The target was a rhodanese-like protein from Chytridiomycota incertae sedis.

Target sequence: MAAKYMEPEELAKMVKNKSLVSGRDYVIVDVRDEDFAGGHIPNARNIPSHEFLDATLDYVPALENTPRVIFHCALSQVRGPKCAKRFAGTLNELRAEKRALGKEQPVPEVYILRNGFEGWDQLYGNDKELVER

Starting nanobody, numbered sequentially along its chain: QVQLVESGGGLVQAGGSLRLSCAASGYLGGVYKMGWYRQAPGKERELVAGIGIGSGRTYYADSVKGRFTISRDNAKNTVYLQMNSLKPEDTAVYYCAAHDLFGKGNPYWGQGTQVTVSS

Predicted complex (target, then binder):
Amino acid sequence: MAAKYMEPEELAKMVKNKSLVSGRDYVIVDVRDEDFAGGHIPNARNIPSHEFLDATLDYVPALENTPRVIFHCALSQVRGPKCAKRFAGTLNELRAEKRALGKEQPVPEVYILRNGFEGWDQLYGNDKELVER
Amino acid sequence: QVQLVESGGGLVQAGGSLRLSCAASGYLGGVYKMGWYRQAPGKERELVAGIGIGSGRTYYADSVKGRFTISRDNAKNTVYLQMNSLKPEDTAVYYCAAHDLFGKGNPYWGQGTQVTVSS
């Protein structure tokens, strides 16, 4: 499987959908550093990209049972895609090992939020249900 | 939601050894890293050693490298800190920490166990 792009409109519908629970039905992984505190998507989990890339295997048990995992950074041009691709690649390797042992399991769909938080903020920055500051 | 109980602290002579244990319970599905921190009187709490839950990779503060070893028993959800060649400078309250992806940014902390190293 490969990381796919998710449009901001789709994620906004998910975040506003009261039937979906962050942490269970989807997880947003924000790989920004210092600028996370200046505003972020509600319930996004901040794991700076260097930390995620250094220790990707440590985050797999917490993320692999969630159907949709969405990565982003400021613009989703470098850090976000890199982390998403690393995660998807790690899942592919682990799935191949599990299949060889007869232990196949569903894996997350991995997404990159198009245009990152800056794009999100331009669209939704005045909507307190979609941005926490 | 995650409870951490430290044990194994005490008074020991310089050059001696202690083994700290941290038993974790509760919902651990979001925990990605566990570690040991310490706080001496009048100082800020500092990282001593950490271990990644998925990878088993270890990290150590420079002041303890070569003397301390962190390890984990996955079956018991218990993390250990083997402390060898102890120095008076290692005297502190040692805290176990669990870093949870869903825990709102702060780790879960144990209550701490005192380690006192006499000269």

All the structures and effects on binding described here came from a predictive model, and none was measured in a laboratory.

The first mutant carried phenylalanine in place of Gly29 and leucine in place of Gly30, both in the nanobody's CDR1. Gly29 had grazed the target's Pro61 and Ala62, and Gly30 only Ala62. Given these changes, the model expected binding that was greatly diminished, and the starting design was kept. The mutant could not be placed reliably on the target. Two bulky side chains may have crowded the target helix, or the loop may have needed the flexibility of glycine, but the two changes could not be judged separately.

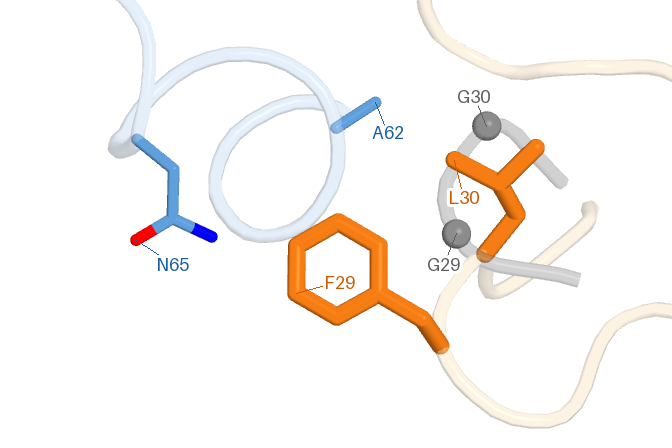
Phe29 and Leu30 laid onto the earlier design's pose near target Ala62 and Asn65, with old side chains in gray, new ones in orange and target residues in blue. Each close-up shows one of several predicted models, with close polar atoms joined by dashes; the text counts only contacts that most of the models share.

Next came leucine in place of Lys104, a CDR3 residue that had no lasting contact with the target. The predicted annotation for this change was affinity-reducing, and it was set aside. No dependable binding position emerged, and there was no lost contact to explain the decline.

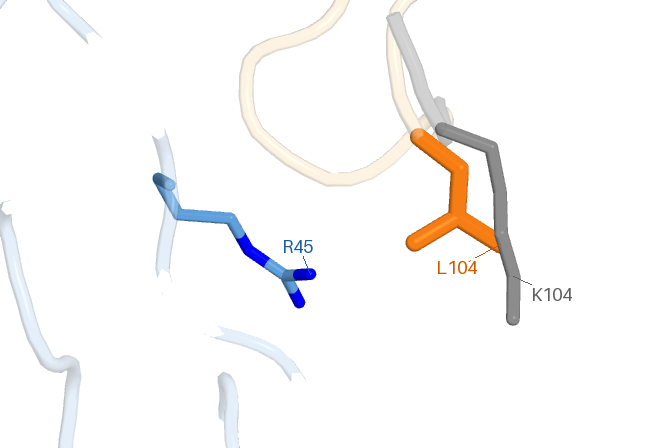
Leucine in place of Lys104, shown with target Arg45.

Serine in place of Gly54, in CDR2, was combined with tyrosine in place of Phe102, in CDR3. The backbone of Gly54 had formed a hydrogen bond with the target's Asp58, while Phe102 had rested against the target's Gly23, Val27 and Arg45. With this pair, predicted binding weakened sharply, and neither change was kept. The model was unsure where the mutant would sit. A tyrosine hydroxyl might have been costly to bury in a largely nonpolar patch, although the serine could equally have been responsible.

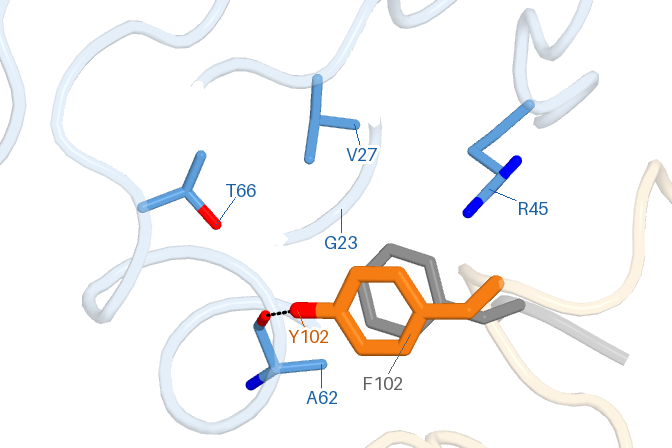
Tyrosine in place of Phe102, shown with target Gly23, Val27, Arg45, Ala62 and Thr66.

The following mutant had lysine in place of Arg57, a CDR2 residue that had been hydrogen-bonded to the backbone of the target's Asp54. Given lysine here, the model expected improved binding, and this became the best design so far. Lys57 lay against Asp54 and formed a salt bridge with it. Both arginine and lysine are positively charged, so the advantage was probably geometric: the slimmer lysine could bring its charge to the carboxylate, where the arginine had engaged the backbone.

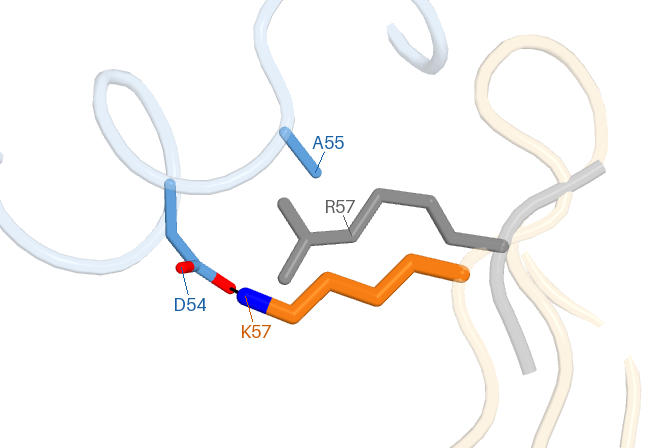
Lysine in place of Arg57, shown with target Asp54 and Ala55.

On the Lys57 design, arginine in place of Gly54 was tried together with phenylalanine in place of Ser55. Both original residues had made backbone hydrogen bonds to the target's Asp58, and Ser55 had bonded to it through its side chain as well. The computed annotation for the pair was strongly affinity-reducing, so both were dropped. The prediction gave no trustworthy arrangement of the complex. Phenylalanine has no hydroxyl to offer Asp58, and two large neighbors may have distorted the turn that held this aspartate. Adding a positive charge near an acidic surface was not enough to rescue the combination.

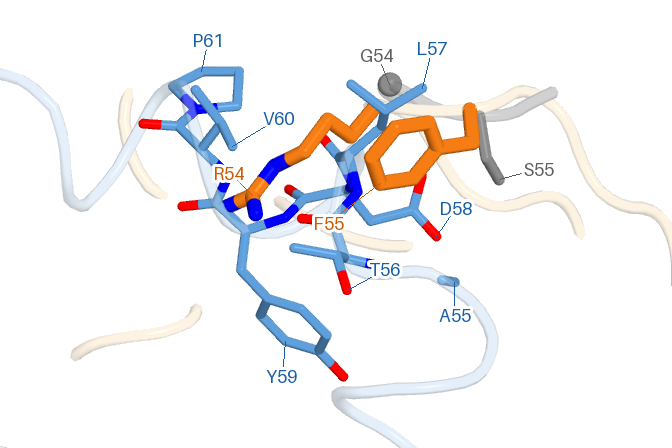
Arg54 and Phe55 laid onto the earlier design's pose, beside the target stretch from Ala55 to Pro61.

Valine in place of Leu101 shortened a CDR3 side chain that had nestled among the target's Arg45, Ile47, Ala62 and Leu63. With valine, modelled binding improved, and the mutant became the best design so far. Val101 kept the contacts with Ala62 and Leu63, gave up Ile47, reached the target's Tyr59 and made a backbone hydrogen bond to Arg45. The shorter, still hydrophobic side chain may have let the loop settle closer to the target strand bearing Arg45. The gain came even though the nanobody's Lys57 lost its salt bridge in this model.

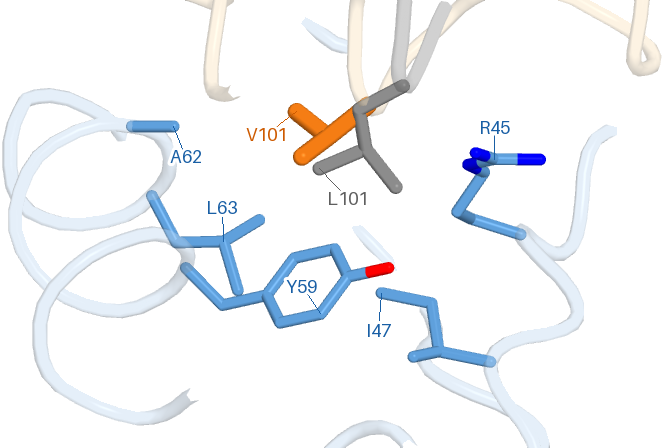
Valine in place of Leu101, shown with target Arg45, Ile47, Tyr59, Ala62 and Leu63.

To the design carrying Lys57 and Val101 were added leucine in place of Gly54 and alanine in place of Gly103. Gly54 had contributed its backbone bond to the target's Asp58, and Gly103 had only brushed the target's Arg45. Given both changes, the model expected improved binding, and both were carried forward in the best design so far. Leu54 preserved the backbone bond and laid its side chain against the target's Leu57 and Pro61, while Ala103 made no persistent contact.

The rest of the interface adjusted as well. The Lys57 salt bridge returned, and the nanobody's Tyr59 gained a hydrogen bond to the target's Asp54. Val101 now leaned on the target's Arg45 instead of Leu63, and Phe102 drew away from the target's Val27. Covering a nonpolar patch on the helix with leucine was a plausible source of the gain, but alanine might have helped by stiffening CDR3, and neither change was tested alone.

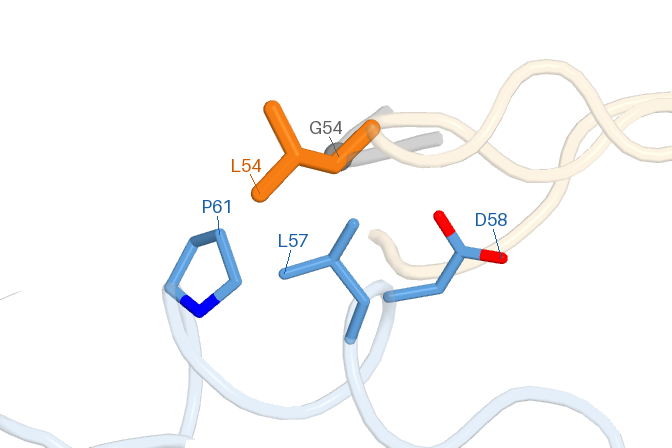
Leucine in place of Gly54, shown with target Leu57, Asp58 and Pro61.

The next mutant placed leucine at Phe102 and proline at Ala103. Phe102 had been lying against the target's Gly23 and Ala62, whereas Ala103 had no regular partner. With these changes, predicted binding weakened greatly, and they were discarded. Leu102 merely skimmed the target's Arg45, and Pro103 did the same at Ala44. The close fit of the aromatic ring was gone, and proline's restricted backbone may also have bent the loop out of position.

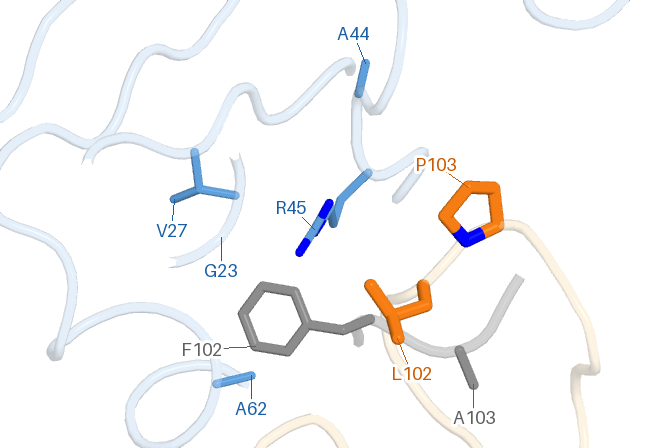
Leucine in place of Phe102 and proline in place of Ala103, shown with target Gly23, Val27, Ala44, Arg45 and Ala62.

Leucine in place of Lys104 was then tried on the current design, in which the lysine lightly touched the target's Asn43 and Arg45. The predicted annotation was affinity-reducing, and lysine stayed. Leu104 did settle against Arg45, so the contacts alone did not account for the result. Since leucine had now fared worse on two backgrounds, this position at the rim of the interface may have been better served by a side chain at ease in water.

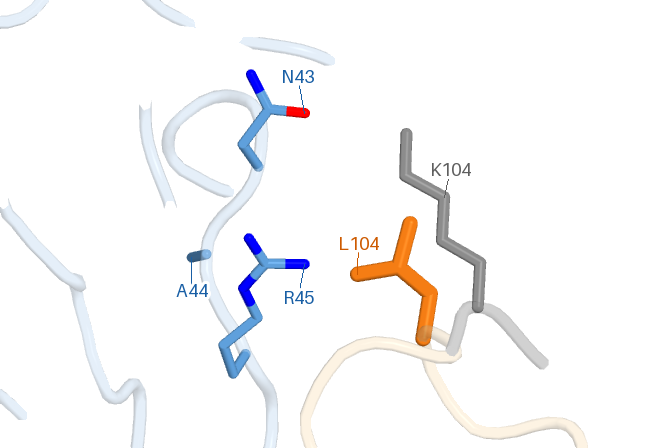
Leucine in place of Lys104, shown with target Asn43, Ala44 and Arg45.

Asparagine in place of Leu28, in CDR1, was paired with proline in place of Ile53, in CDR2. Leu28 had made no consistent contact, while the backbone of Ile53 had been hydrogen-bonded to the target's Asp58. With the two together, modelled binding fell steeply, and neither was retained. The model found no convincing way to dock the mutant. Proline lacks the backbone NH that can donate a bond to a carboxylate, which made it the likelier cause, though this pair alone could not establish that.

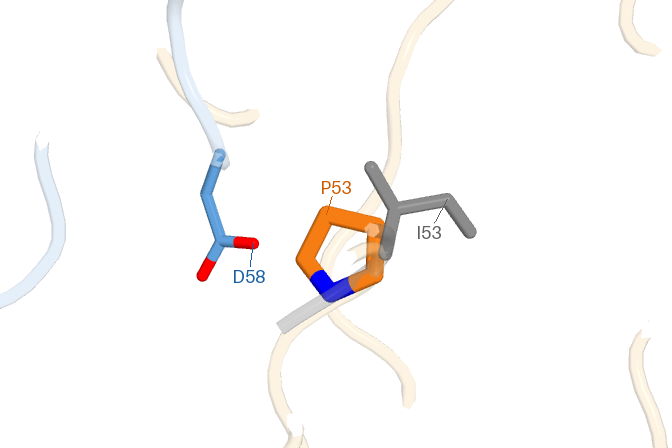
Proline in place of Ile53, shown with target Asp58.

Proline in place of Ile53 was also examined by itself, altering the same backbone link to the target's Asp58. Given this single change, the model expected greatly diminished binding, and isoleucine was kept. Pro53 still touched Asp58, but the hydrogen bond was gone and the nanobody had shifted on the target. Its Tyr32 left the target's Asp58 and Tyr59, and its own Tyr59 lost the bond to the target's Asp54. New contacts from Val31, Ser55 and Phe102, to the target's Pro61, Ala55 and Ile47 respectively, did not compensate. Proline was thus sufficient for a large predicted loss, probably because the backbone at this position helped to align the whole interface.

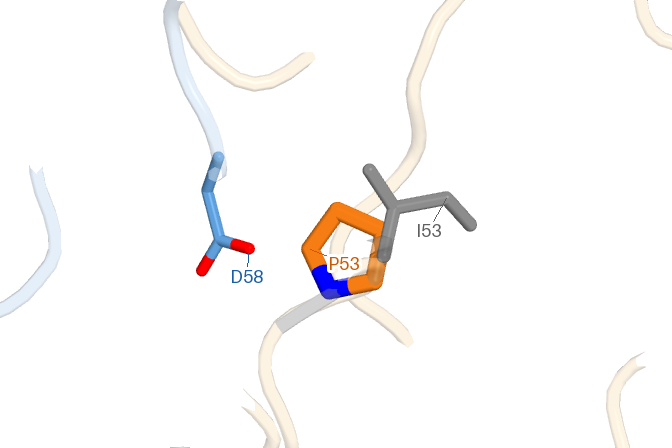
Proline as the sole change at Ile53, shown with target Asp58.

One residue along, proline was put in place of Leu54, which had covered the target's Leu57 and Pro61 and bonded to Asp58 through its backbone. The computed annotation was strongly affinity-reducing, and the change was rejected. The position of the bound nanobody became uncertain. Proline would have removed both a backbone donor and the reach of the leucine side chain, and it may have strained the turn too.

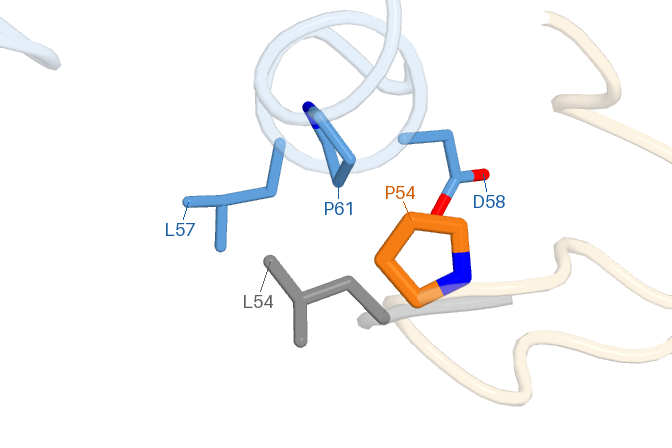
Proline in place of Leu54, shown with target Leu57, Asp58 and Pro61.

Another mutant combined threonine in place of Ser55 with alanine in place of Val101. Ser55 had held the target's Asp58 through both backbone and side chain, and Val101 had fitted against the target's Arg45, Tyr59 and Ala62. With both changes, predicted binding weakened severely, and the best design so far stood. No well-defined complex was obtained. Threonine retains a hydroxyl, but its extra methyl group may have crowded the turn, while alanine may have been too small to fill the space left by valine. Either or both could have mattered.

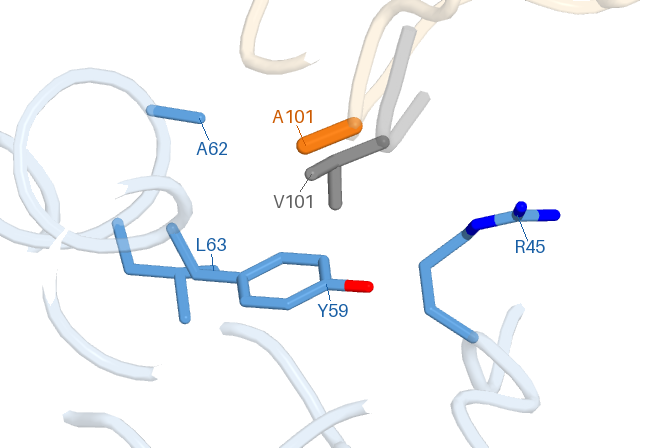
Alanine in place of Val101, laid onto the earlier design's pose with target Arg45, Tyr59, Ala62 and Leu63.

Alanine was next put in place of the nanobody's Tyr59, the CDR2 residue that had been hydrogen-bonded to the target's Asp54. Given alanine, the model expected diminished binding, so tyrosine remained. Ala59 had no stable contact with the target. The loss suggested that the tyrosine, long enough to bring a hydroxyl to Asp54, was a useful partner to Lys57 in holding that residue.

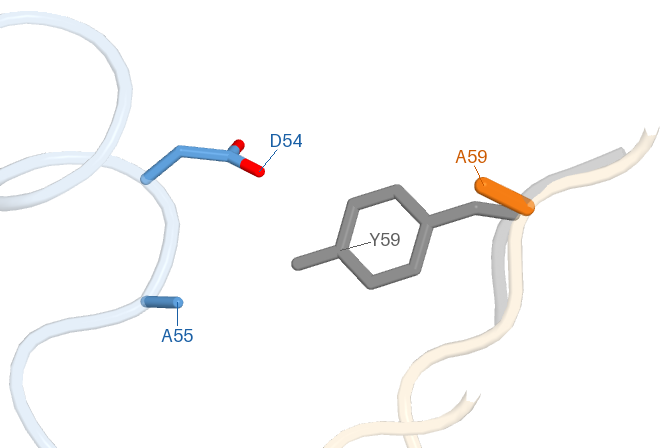
Alanine in place of the nanobody's Tyr59, shown with target Asp54 and Ala55.

Lysine in place of His99 altered a CDR3 residue that had not steadily engaged the target. The predicted annotation was essentially affinity-neutral, and histidine was retained. Lys99 found no partner either, so its charge presumably lay too far from the target's acidic residues to matter.

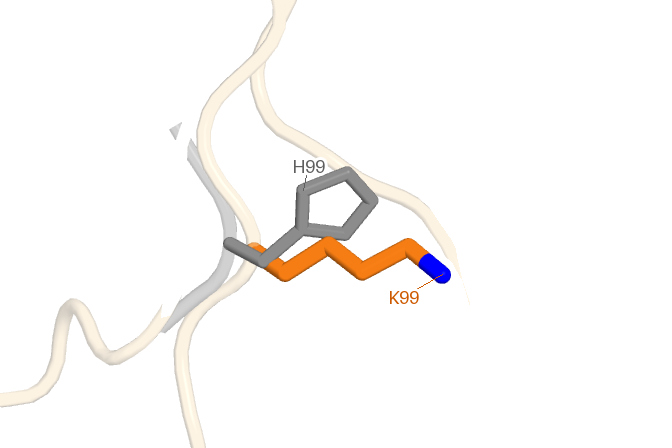
Lysine in place of His99, with no target residue near enough to be drawn.

Alanine in place of Gly56 added a methyl group in CDR2, where the glycine had made only glancing contact with the target's Asp58. With alanine, modelled binding held about steady, and the change was not adopted. Ala56 touched Asp58 just as lightly. The turn seemed to have room for a methyl group here but to gain nothing from it.

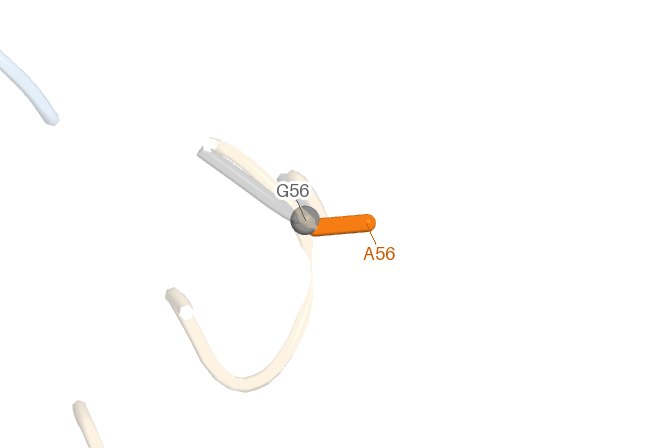
Alanine in place of Gly56, with no target residue near enough to be drawn.

Leucine in place of Phe102 was then tested alone, at the site where the ring had met the target's Gly23 and Ala62. Given leucine, the model expected diminished binding, and phenylalanine was kept. Leu102 held on to Gly23 and gained a backbone hydrogen bond to the target's Arg45, but lost Ala62. Next to it, Val101 exchanged the target's Tyr59 for Leu63. The broad ring probably spanned this patch better than leucine could. The predicted loss was smaller than when Pro103 accompanied the leucine, which implied that the proline had done further harm.

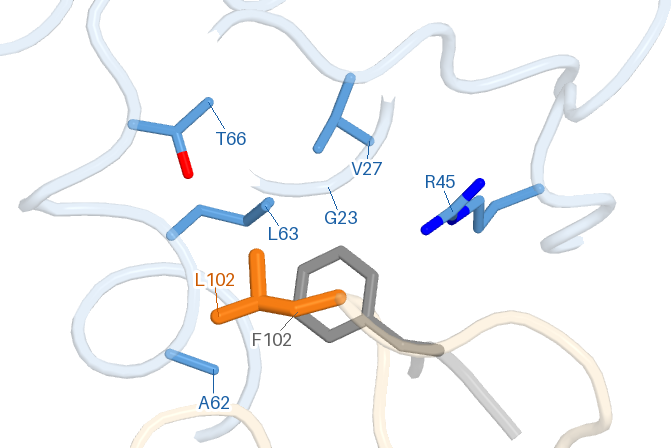
Leucine as the sole change at Phe102, shown with target Gly23, Val27, Arg45, Ala62, Leu63 and Thr66.

The best design overall carried leucine in place of Gly54, lysine in place of Arg57, valine in place of Leu101 and alanine in place of Gly103. It was predicted to bind far better than the starting nanobody, although confidence in its modelled interface was only moderate.

Final sequence: QVQLVESGGGLVQAGGSLRLSCAASGYLGGVYKMGWYRQAPGKERELVAGIGILSGKTYYADSVKGRFTISRDNAKNTVYLQMNSLKPEDTAVYYCAAHDVFAKGNPYWGQGTQVTVSS

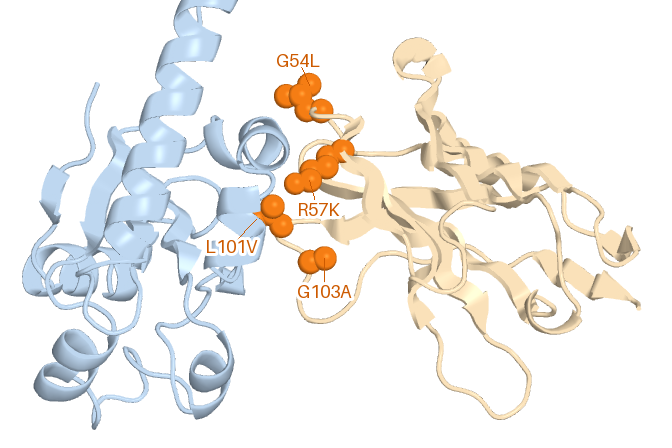
The whole final complex, with the target in pale blue, the nanobody in pale orange and the side chains that differ from the start as orange spheres.

The predictions favored a binder that held two helical aspartates of the target with CDR2 and covered the neighboring nonpolar surface. Target Asp58 was gripped by the backbone of nanobody residues 53 to 55 and by the small hydroxyl side chain of Ser55, with the nanobody's Tyr32 resting against it and the target's Tyr59. Target Asp54 was best served by lysine at nanobody position 57 and a hydrogen-bonding tyrosine at 59. Leucine at 54 suited the target's Leu57 and Pro61, though its benefit was seen only together with Ala103. In CDR3, the model preferred a compact hydrophobic valine at 101, against the target's Arg45, Tyr59 and Ala62, and an aromatic phenylalanine at 102, across the target's Gly23 and Ala62.

The predictions weighed most clearly against proline at nanobody position 53 or 54, and also against alanine at 59 and leucine at 102 or 104. Proline at 103, bulky residues at 29 and 30, and replacements for Ser55 appeared only in unfavorable pairs, so they warranted caution without being individually tested. Alanine at 56 and lysine at 99 made little difference. Throughout, an extra contact was no guarantee of better predicted binding, and the favored changes were those that improved the fit while leaving the backbone grip on Asp58 intact.